# Nanobody edits against a cytochrome P460 domain-containing protein

The target is a cytochrome P460 domain-containing protein from Sandaracinus amylolyticus.

Target sequence: MRRSSLLLAALVLVGCPGPEPAAPVFPADYASTFVEVRDCRRSPEHELAFIRVLASPDAAGVYTSRTGTFPVGAVILKEEHASEGCDDPIGWTAMRREDGDAWRWQDVAPDRVVIEDGAIARCAACHARCVAPDQGFEQTCAEP

Starting nanobody, numbered sequentially: EVQLVESGGGLVQAGGSLRLSCVASGITISDQYLAWYRQPPGNERDWVATIYKDKTKYADSVKGRFTVSRDNAKNTLYLQMNSLEPEDTATYYCWDRYAHIWGQGTLVTVSS

The predicted pose of the binder on its target:
């Protein structure tokens, strides 16, 4: 007679890591590798922050000329500041050009932690009006 | 429901002090990106101070006079305002960047 002992194996569940937090769409050295396309000005639409706008090198010409199309991977970066000197960022908002004339949006904290990423409805809704010549260009609202 | 509720505003003489509170409900503020803004009468809302993790930043106009802090146990953001000036007269708002919400504001009036 074989007595079956039920061995309760303690299943050590090694949890899968959750989804990797999104990385910023702009490099840490953007201050030296991106092109300033708009100087520091107050923005009523961005919680009244002072905003300096930079663009990736492949986007800068399109941004400043307000003609053509942004290439896939182009980045438009709003450097957000508390004061009009624009010398101490309090965070960033970013747009990256995706396939199909879409934008990927980010809201980034001063330690480069991505707070929001992707198809952010509030960003897209506000920027959607910035398409006519007197309203903006390709959903970029701030003129050079 | 997520809410931020400011309190502690009132009338104070120039050179006086006041402490504002912003009580959060429906969220835990300990890891939040929190700020104080103010709107002077007839003007735009201006940034005052930010607290994020262990870092604080201040507008130049308030640096050295105002101190932002939080009490995680009370789920409350504070603004200690010292050496108040008539130019500090405004409605003061707290803001949570992660939650994308504003408080309803508290009025501070500084008389000369």
């Amino acid at each position: 007679m074989r007595r079956s002992s039920l061995l309760l194996a303690a299943l050590v569940l090694v949890g899968c890591p959750g989804p990797e937090p999104a990385a910023p769409v702009f490099p840490a050295d953007y201050a030296s590798t991106f092109v300033e396309v708009r100087d520091c000005r107050r923005s009523p639409e961005h919680e009244l922050a002072f905003i300096r706008v930079l663009a990736s090198p492949d986007a800068a010409g399109v941004y400043t000329s307000r003609t053509g199309t942004f290439p896939v991977g182009a980045v438009i970066l709003k450097e957000e500041h508390a004061s009009e000197g624009c010398d101490d960022p309090i965070g960033w908002t970013a747009m990256r050009r995706e396939d199909g004339d879409a934008w990927r949006w980010q809201d980034v904290a001063p330690d480069r932690v991505v707070i929001e990423d992707g198809a952010i409805a509030r960003c897209a809704a506000c920027h959607a009006r910035c398409v006519a010549p007197d309203q903006g260009f390709e959903q970029t609202c701030a003129e050079p | 429901e997520v809410q931020l509720v400011e309190s502690g505003g009132g009338l104070v003489q120039a050179g006086g002090s006041l402490r504002l509170s912003c009580v959060a409900s429906g969220i835990t503020i300990s890891d939040q990106y929190l700020a104080w803004y103010r709107q002077p009468p007839g003007n735009e809302r201006d940034w005052v101070a930010t607290i994020y993790k262990d870092k604080t930043k201040y507008a130049d106009s308030v640096k050295g006079r105002f101190t932002v802090s939080r009490d995680n146990a009370k789920n409350t953001l504070y603004l200690q305002m010292n050496s108040l000036e008539p130019e500090d007269t405004a409605t003061y708002y707290c803001w949570d960047r992660y939650a994308h919400i504003w408080g309803q504001g508290t009025l501070v009036t500084v008389s000369s």

All structures and binding outcomes here are computational predictions, not measurements.

## The CDR loops and the target's strands

Trial 1 changes binder Ile29 to Val, Tyr33 to Lys and Lys57 to Tyr, and computed binding drops sharply. Originally, Tyr33 hydrogen-bonds to the target's Ile90 backbone and touches its Pro110, Lys57 pairs with target Asp88, and Ile29 makes no steady contact. The variant has no reliable pose. A charge beside nonpolar Ile90 and Pro110 may be costly.

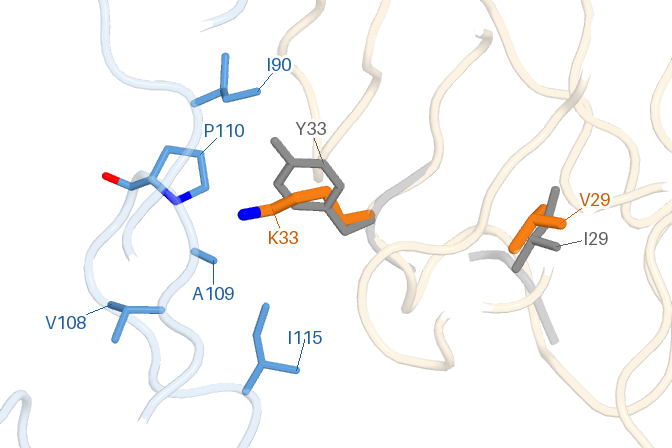
Tyr33 to Lys and Ile29 to Val with target Ile90 and Pro110; old side chains are gray, new ones orange and target residues blue. In every panel, a dashed line is a polar contact in that particular model; the discussion ignores those that don't recur across predictions.

In trial 2, Tyr52 to Trp, Arg97 to Thr and Tyr98 to Ile greatly reduce predicted binding, leaving the pose uncertain. Arg97, in CDR3, had formed salt bridges with target Glu80 and Asp107 and hydrogen bonds to the target backbone. Short, neutral threonine probably cannot replace these, although the tyrosine edits may also contribute.

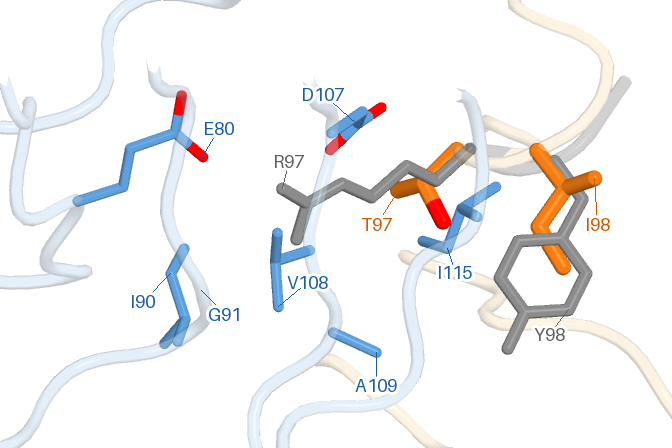
Arg97 to Thr and Tyr98 to Ile with target Glu80, Asp107 and Ile115.

Trial 3 makes one CDR3 edit, His100 to Arg, and predicted binding improves. Histidine's hydrogen bonds to target Glu116 and Arg122 give way to salt bridges with target Glu80 and Asp107. Pairing with these acids apparently outweighs the nearby positive charge of Arg122. The edit is carried forward.

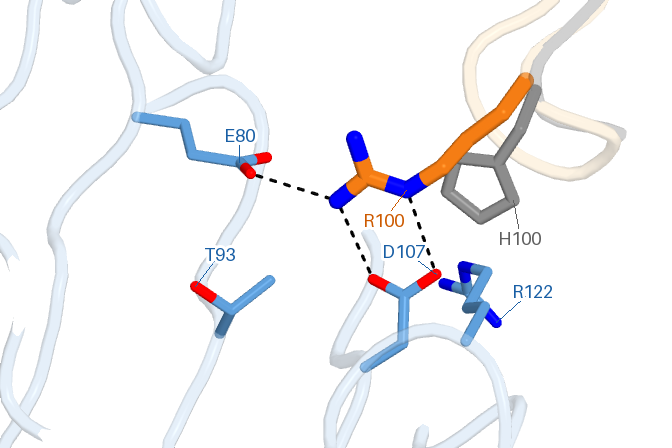
His100 to Arg with target Glu80, Asp107 and Arg122.

Trial 4 combines Tyr33 to Phe, Arg97 to Asp and Arg100 to Lys, and is computed to be strongly unfavorable. No dependable pose emerges. Both arginines had paired with target Glu80 and Asp107, so repulsion of the new aspartate is a plausible cause.

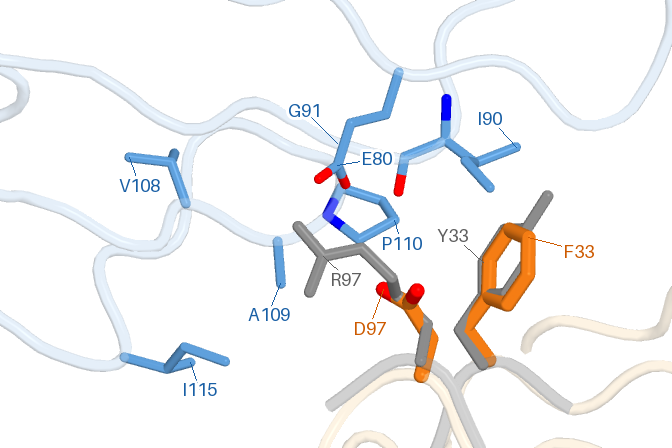
Arg97 to Asp and Tyr33 to Phe with target Glu80, Ile90 and Pro110.

With Tyr33 to Val, Asp54 to Glu and Tyr98 to Gln in trial 5, computed binding goes up. Val33, in CDR1, still rests against target Ile90 and Pro110, suggesting that a small nonpolar group suffices. Gln98 keeps target Ala109 and exchanges Pro110 and Val113 for Ile115, while neither residue at binder position 54 makes steady contact. Elsewhere, Lys55 gains a salt bridge to target Asp88. All three edits are kept, their separate effects unknown.

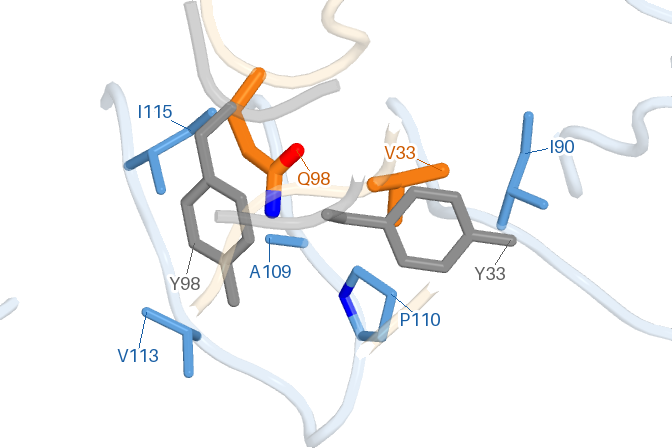
Tyr98 to Gln and Tyr33 to Val with target Ile90, Ala109, Pro110 and Ile115.

Trial 6 introduces Tyr52 to Phe, Arg97 to Asn and Gln98 to Arg. Predicted binding falls steeply, and the binder cannot be placed with confidence. Phenylalanine lacks the hydroxyl that Tyr52 offered target Asp111, and asparagine lacks Arg97's charge, which an arginine next door seemingly does not replace.

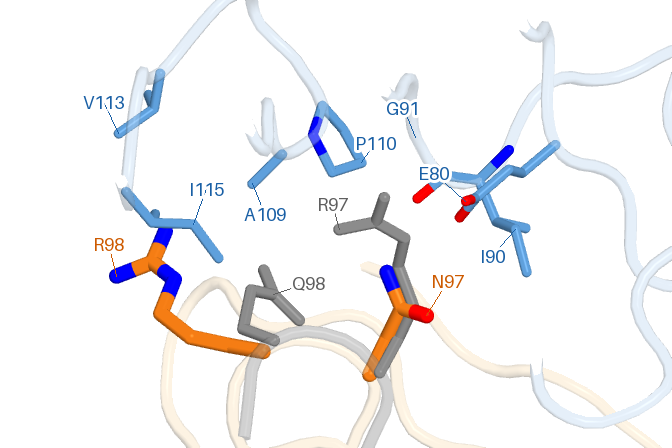
Arg97 to Asn and Gln98 to Arg with target Glu80, Ile90 and Ile115.

## CDR2 and the target's acidic loops

Trial 7 changes only Lys53 to Gly, and computed binding goes far down. The salt bridge to target Asp111 disappears and the pose shifts, with Lys55 taking over that acid and Val33 leaving target Pro110. In this sequence, the rearrangement may matter more than the lost bridge itself.

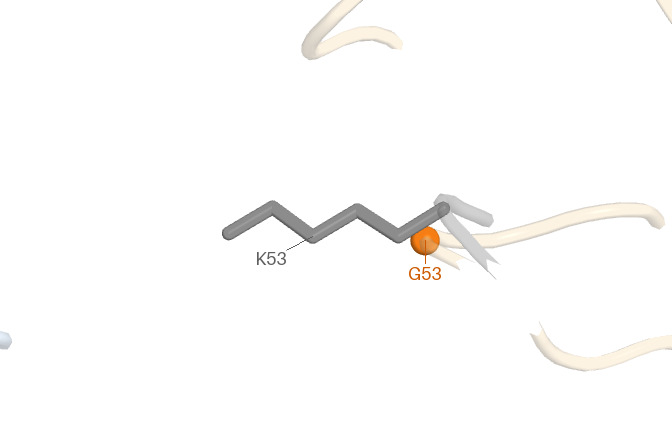
Lys53 to Gly, with no target residue near enough to draw.

Trial 8 joins Lys53 to Gly with Asp31 to Asn and Lys57 to Tyr, and predicted binding improves on the best design so far. Lys57 had paired with target Asp87; tyrosine instead lies against target Ala82 and Asp88 and hydrogen-bonds to the latter. Framework Tyr37 also gains contacts with target Glu47 and Leu48. Asn31 and Gly53 make no steady contact, so Tyr57 may explain why glycine is now tolerated, but no variant isolates it. All three edits are retained.

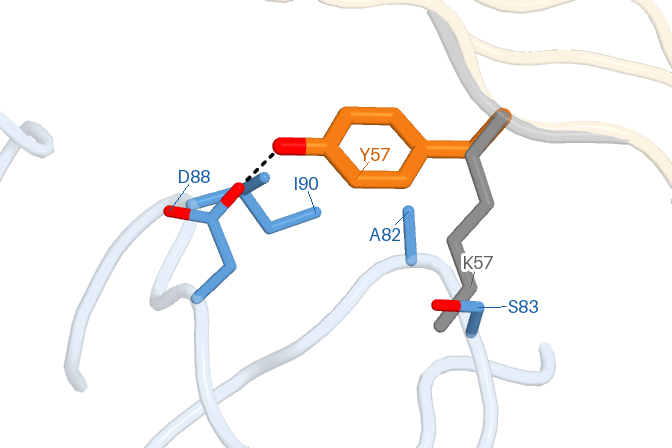
Lys57 to Tyr with target Ala82, Ser83, Asp88 and Ile90.

## CDR2 and CDR3 across the site

In trial 9, Thr50 to Asp, Tyr57 to Trp and Arg97 to Gln are computed to be highly unfavorable. Without a trustworthy pose, the causes can only be inferred: glutamine cannot form Arg97's salt bridges, and aspartate puts a charge where Thr50 touched target Ala82.

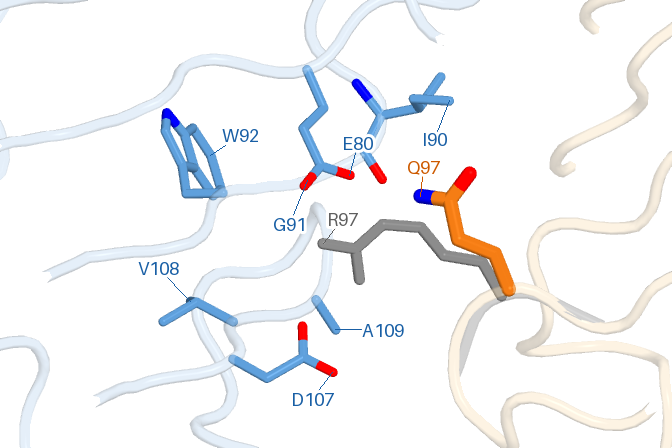
Arg97 to Gln with target Glu80, Trp92 and Asp107.

Trial 10 changes Tyr52 to Ile, Trp95 to Tyr and Arg100 to Tyr; predicted binding is greatly reduced. Beforehand, Tyr52 meets target Pro110, Trp95 meets target Glu47, and Arg100 now bridges target Glu47 and Asp107. The new contacts are unresolved, but losing both charge and aromatic surface could explain the decline.

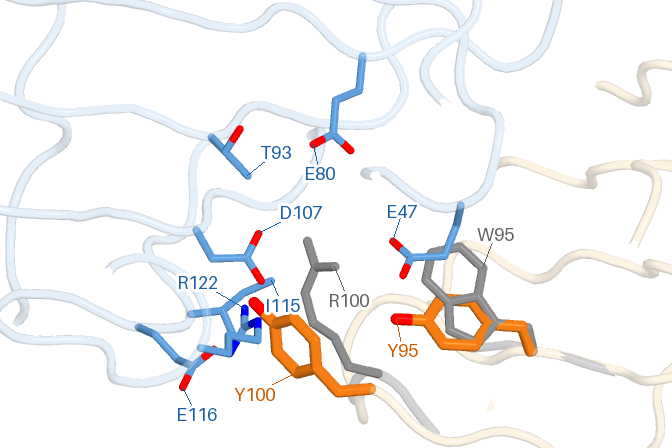
Arg100 to Tyr and Trp95 to Tyr with target Glu47, Asp107 and Arg122.

Thr50 to Val, Tyr52 to Val and Trp95 to Leu, in trial 11, send computed binding sharply down. Both CDR3 arginines remain, yet no convincing pose is found. Smaller aliphatic groups may cover target Pro110 and Glu47 less well than the rings did.

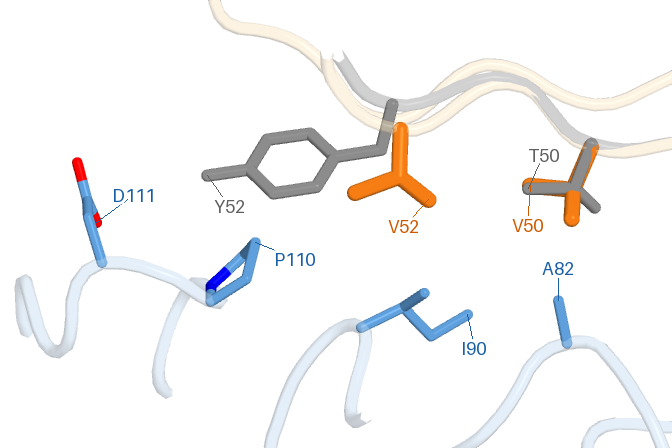
Tyr52 to Val and Thr50 to Val with target Ala82, Pro110 and Asp111.

Trial 12 makes Arg97 to Tyr, Gln98 to Tyr and Arg100 to Asp, with a large loss of predicted binding and no settled pose. Both positive charges facing target Asp107 are removed and an acid is added, probably turning attraction into repulsion.

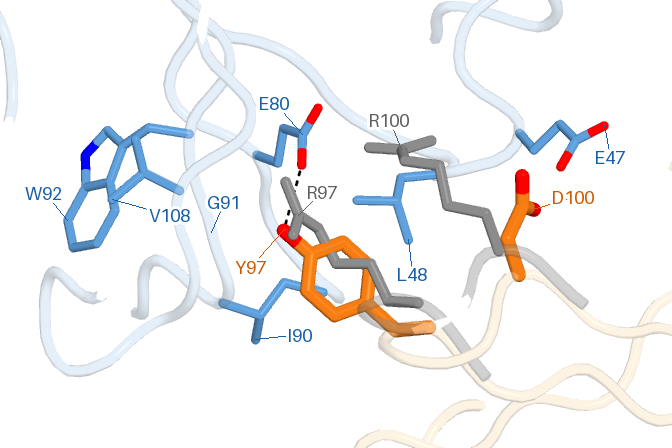
Arg97 to Tyr and Arg100 to Asp with target Glu47, Glu80 and Trp92.

In trial 13, Tyr57 to Val, Gln98 to Ile and Arg100 to Lys lower computed binding severely. The variant's placement is uncertain. Valine cannot reproduce Tyr57's hydrogen bond to target Asp88, and lysine, though positive, may span two acids less well than arginine's broad guanidinium group.

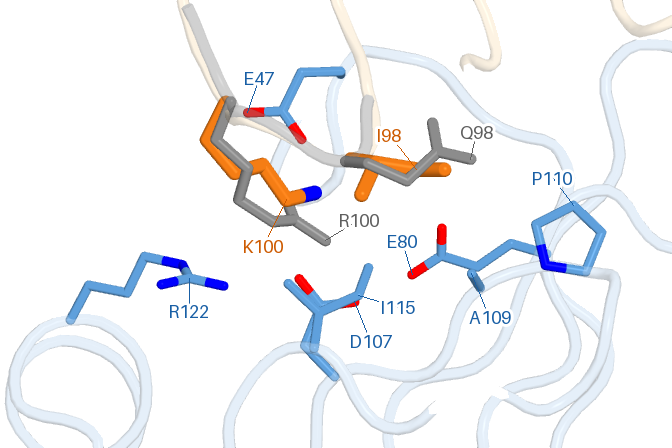
Arg100 to Lys and Gln98 to Ile with target Glu47, Asp107 and Ile115.

Trial 14 combines Lys55 to Asn, Arg97 to Tyr and Arg100 to His, and predicted binding is much weaker. Each replaced side chain had formed a salt bridge, Lys55 with target Asp88. No reliable complex results, plausibly because so much complementary charge is gone.

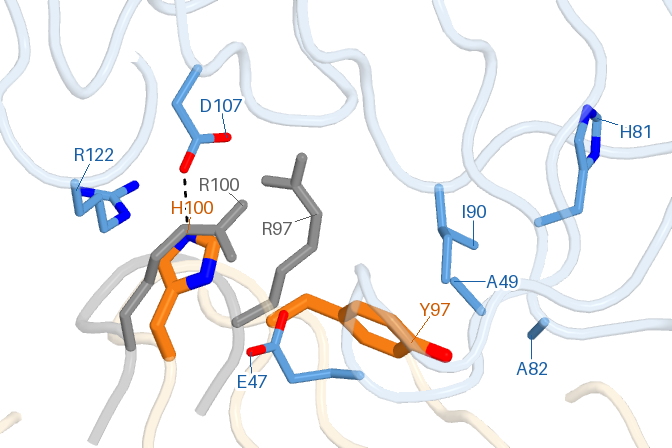
Arg97 to Tyr and Arg100 to His with target Glu47, Ile90 and Asp107.

With Thr50 to Leu, Tyr57 to Asn and Gln98 to Glu in trial 15, computed binding falls substantially. Leu50 touches target Ile90 instead of Ala82, Asn57 only grazes target Asp88, and Glu98 stays against target Ile115. Tyr37 also loses target Glu47. These lost contacts and an extra negative charge at an acidic site may both contribute.

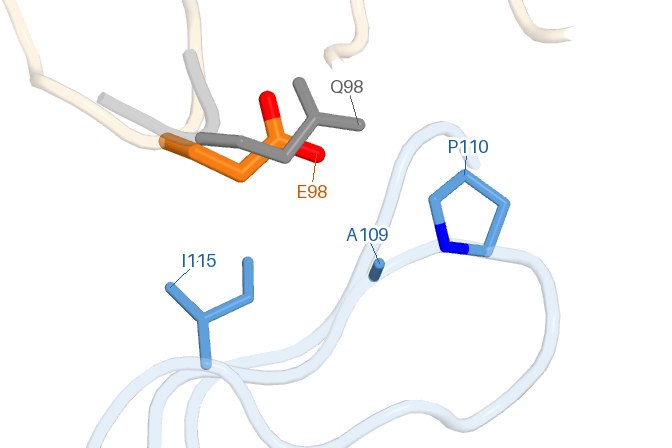
Gln98 to Glu with target Ala109, Pro110 and Ile115.

## The whole interface

The best design overall comes from trial 8, with predicted binding far above that of the start. It carries Asp31 to Asn, Tyr33 to Val, Lys53 to Gly, Asp54 to Glu, Lys57 to Tyr, Tyr98 to Gln and His100 to Arg.

Final sequence: EVQLVESGGGLVQAGGSLRLSCVASGITISNQVLAWYRQPPGNERDWVATIYGEKTYYADSVKGRFTVSRDNAKNTLYLQMNSLEPEDTATYYCWDRQARIWGQGTLVTVSS

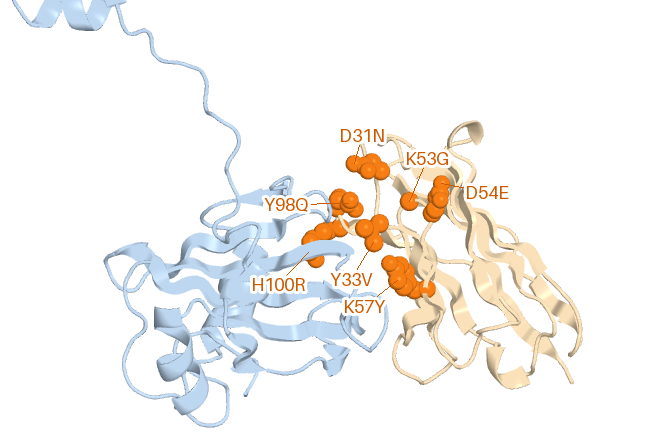
The final complex, with the target pale blue, the binder pale orange and side chains that differ from the start as orange spheres.

The predictions favor arginines at binder positions 97 and 100, facing target Glu47, Glu80 and Asp107. A single edit supports Arg100. Every variant lacking Arg97 fares far worse, though each carries other edits too.

Around these charges, the favored design sets nonpolar Val33 and aromatic Tyr52 against target Pro110, aromatic Tyr37 and Trp95 against target Glu47, and Trp47 and small Thr50 against target Ala82. Positive Lys55 and hydrogen-bonding Tyr57 engage target Asp88, while neutral Gln98 meets target Ile115.

Mostly through combined edits, the predictions argue against replacing either arginine, adding acids at binder positions 50, 97, 98 or 100, and shrinking the aromatics at 52, 57 and 95. They also favor judging edits in context: Lys53 to Gly is computed to be very unfavorable alone, yet belongs to the best design.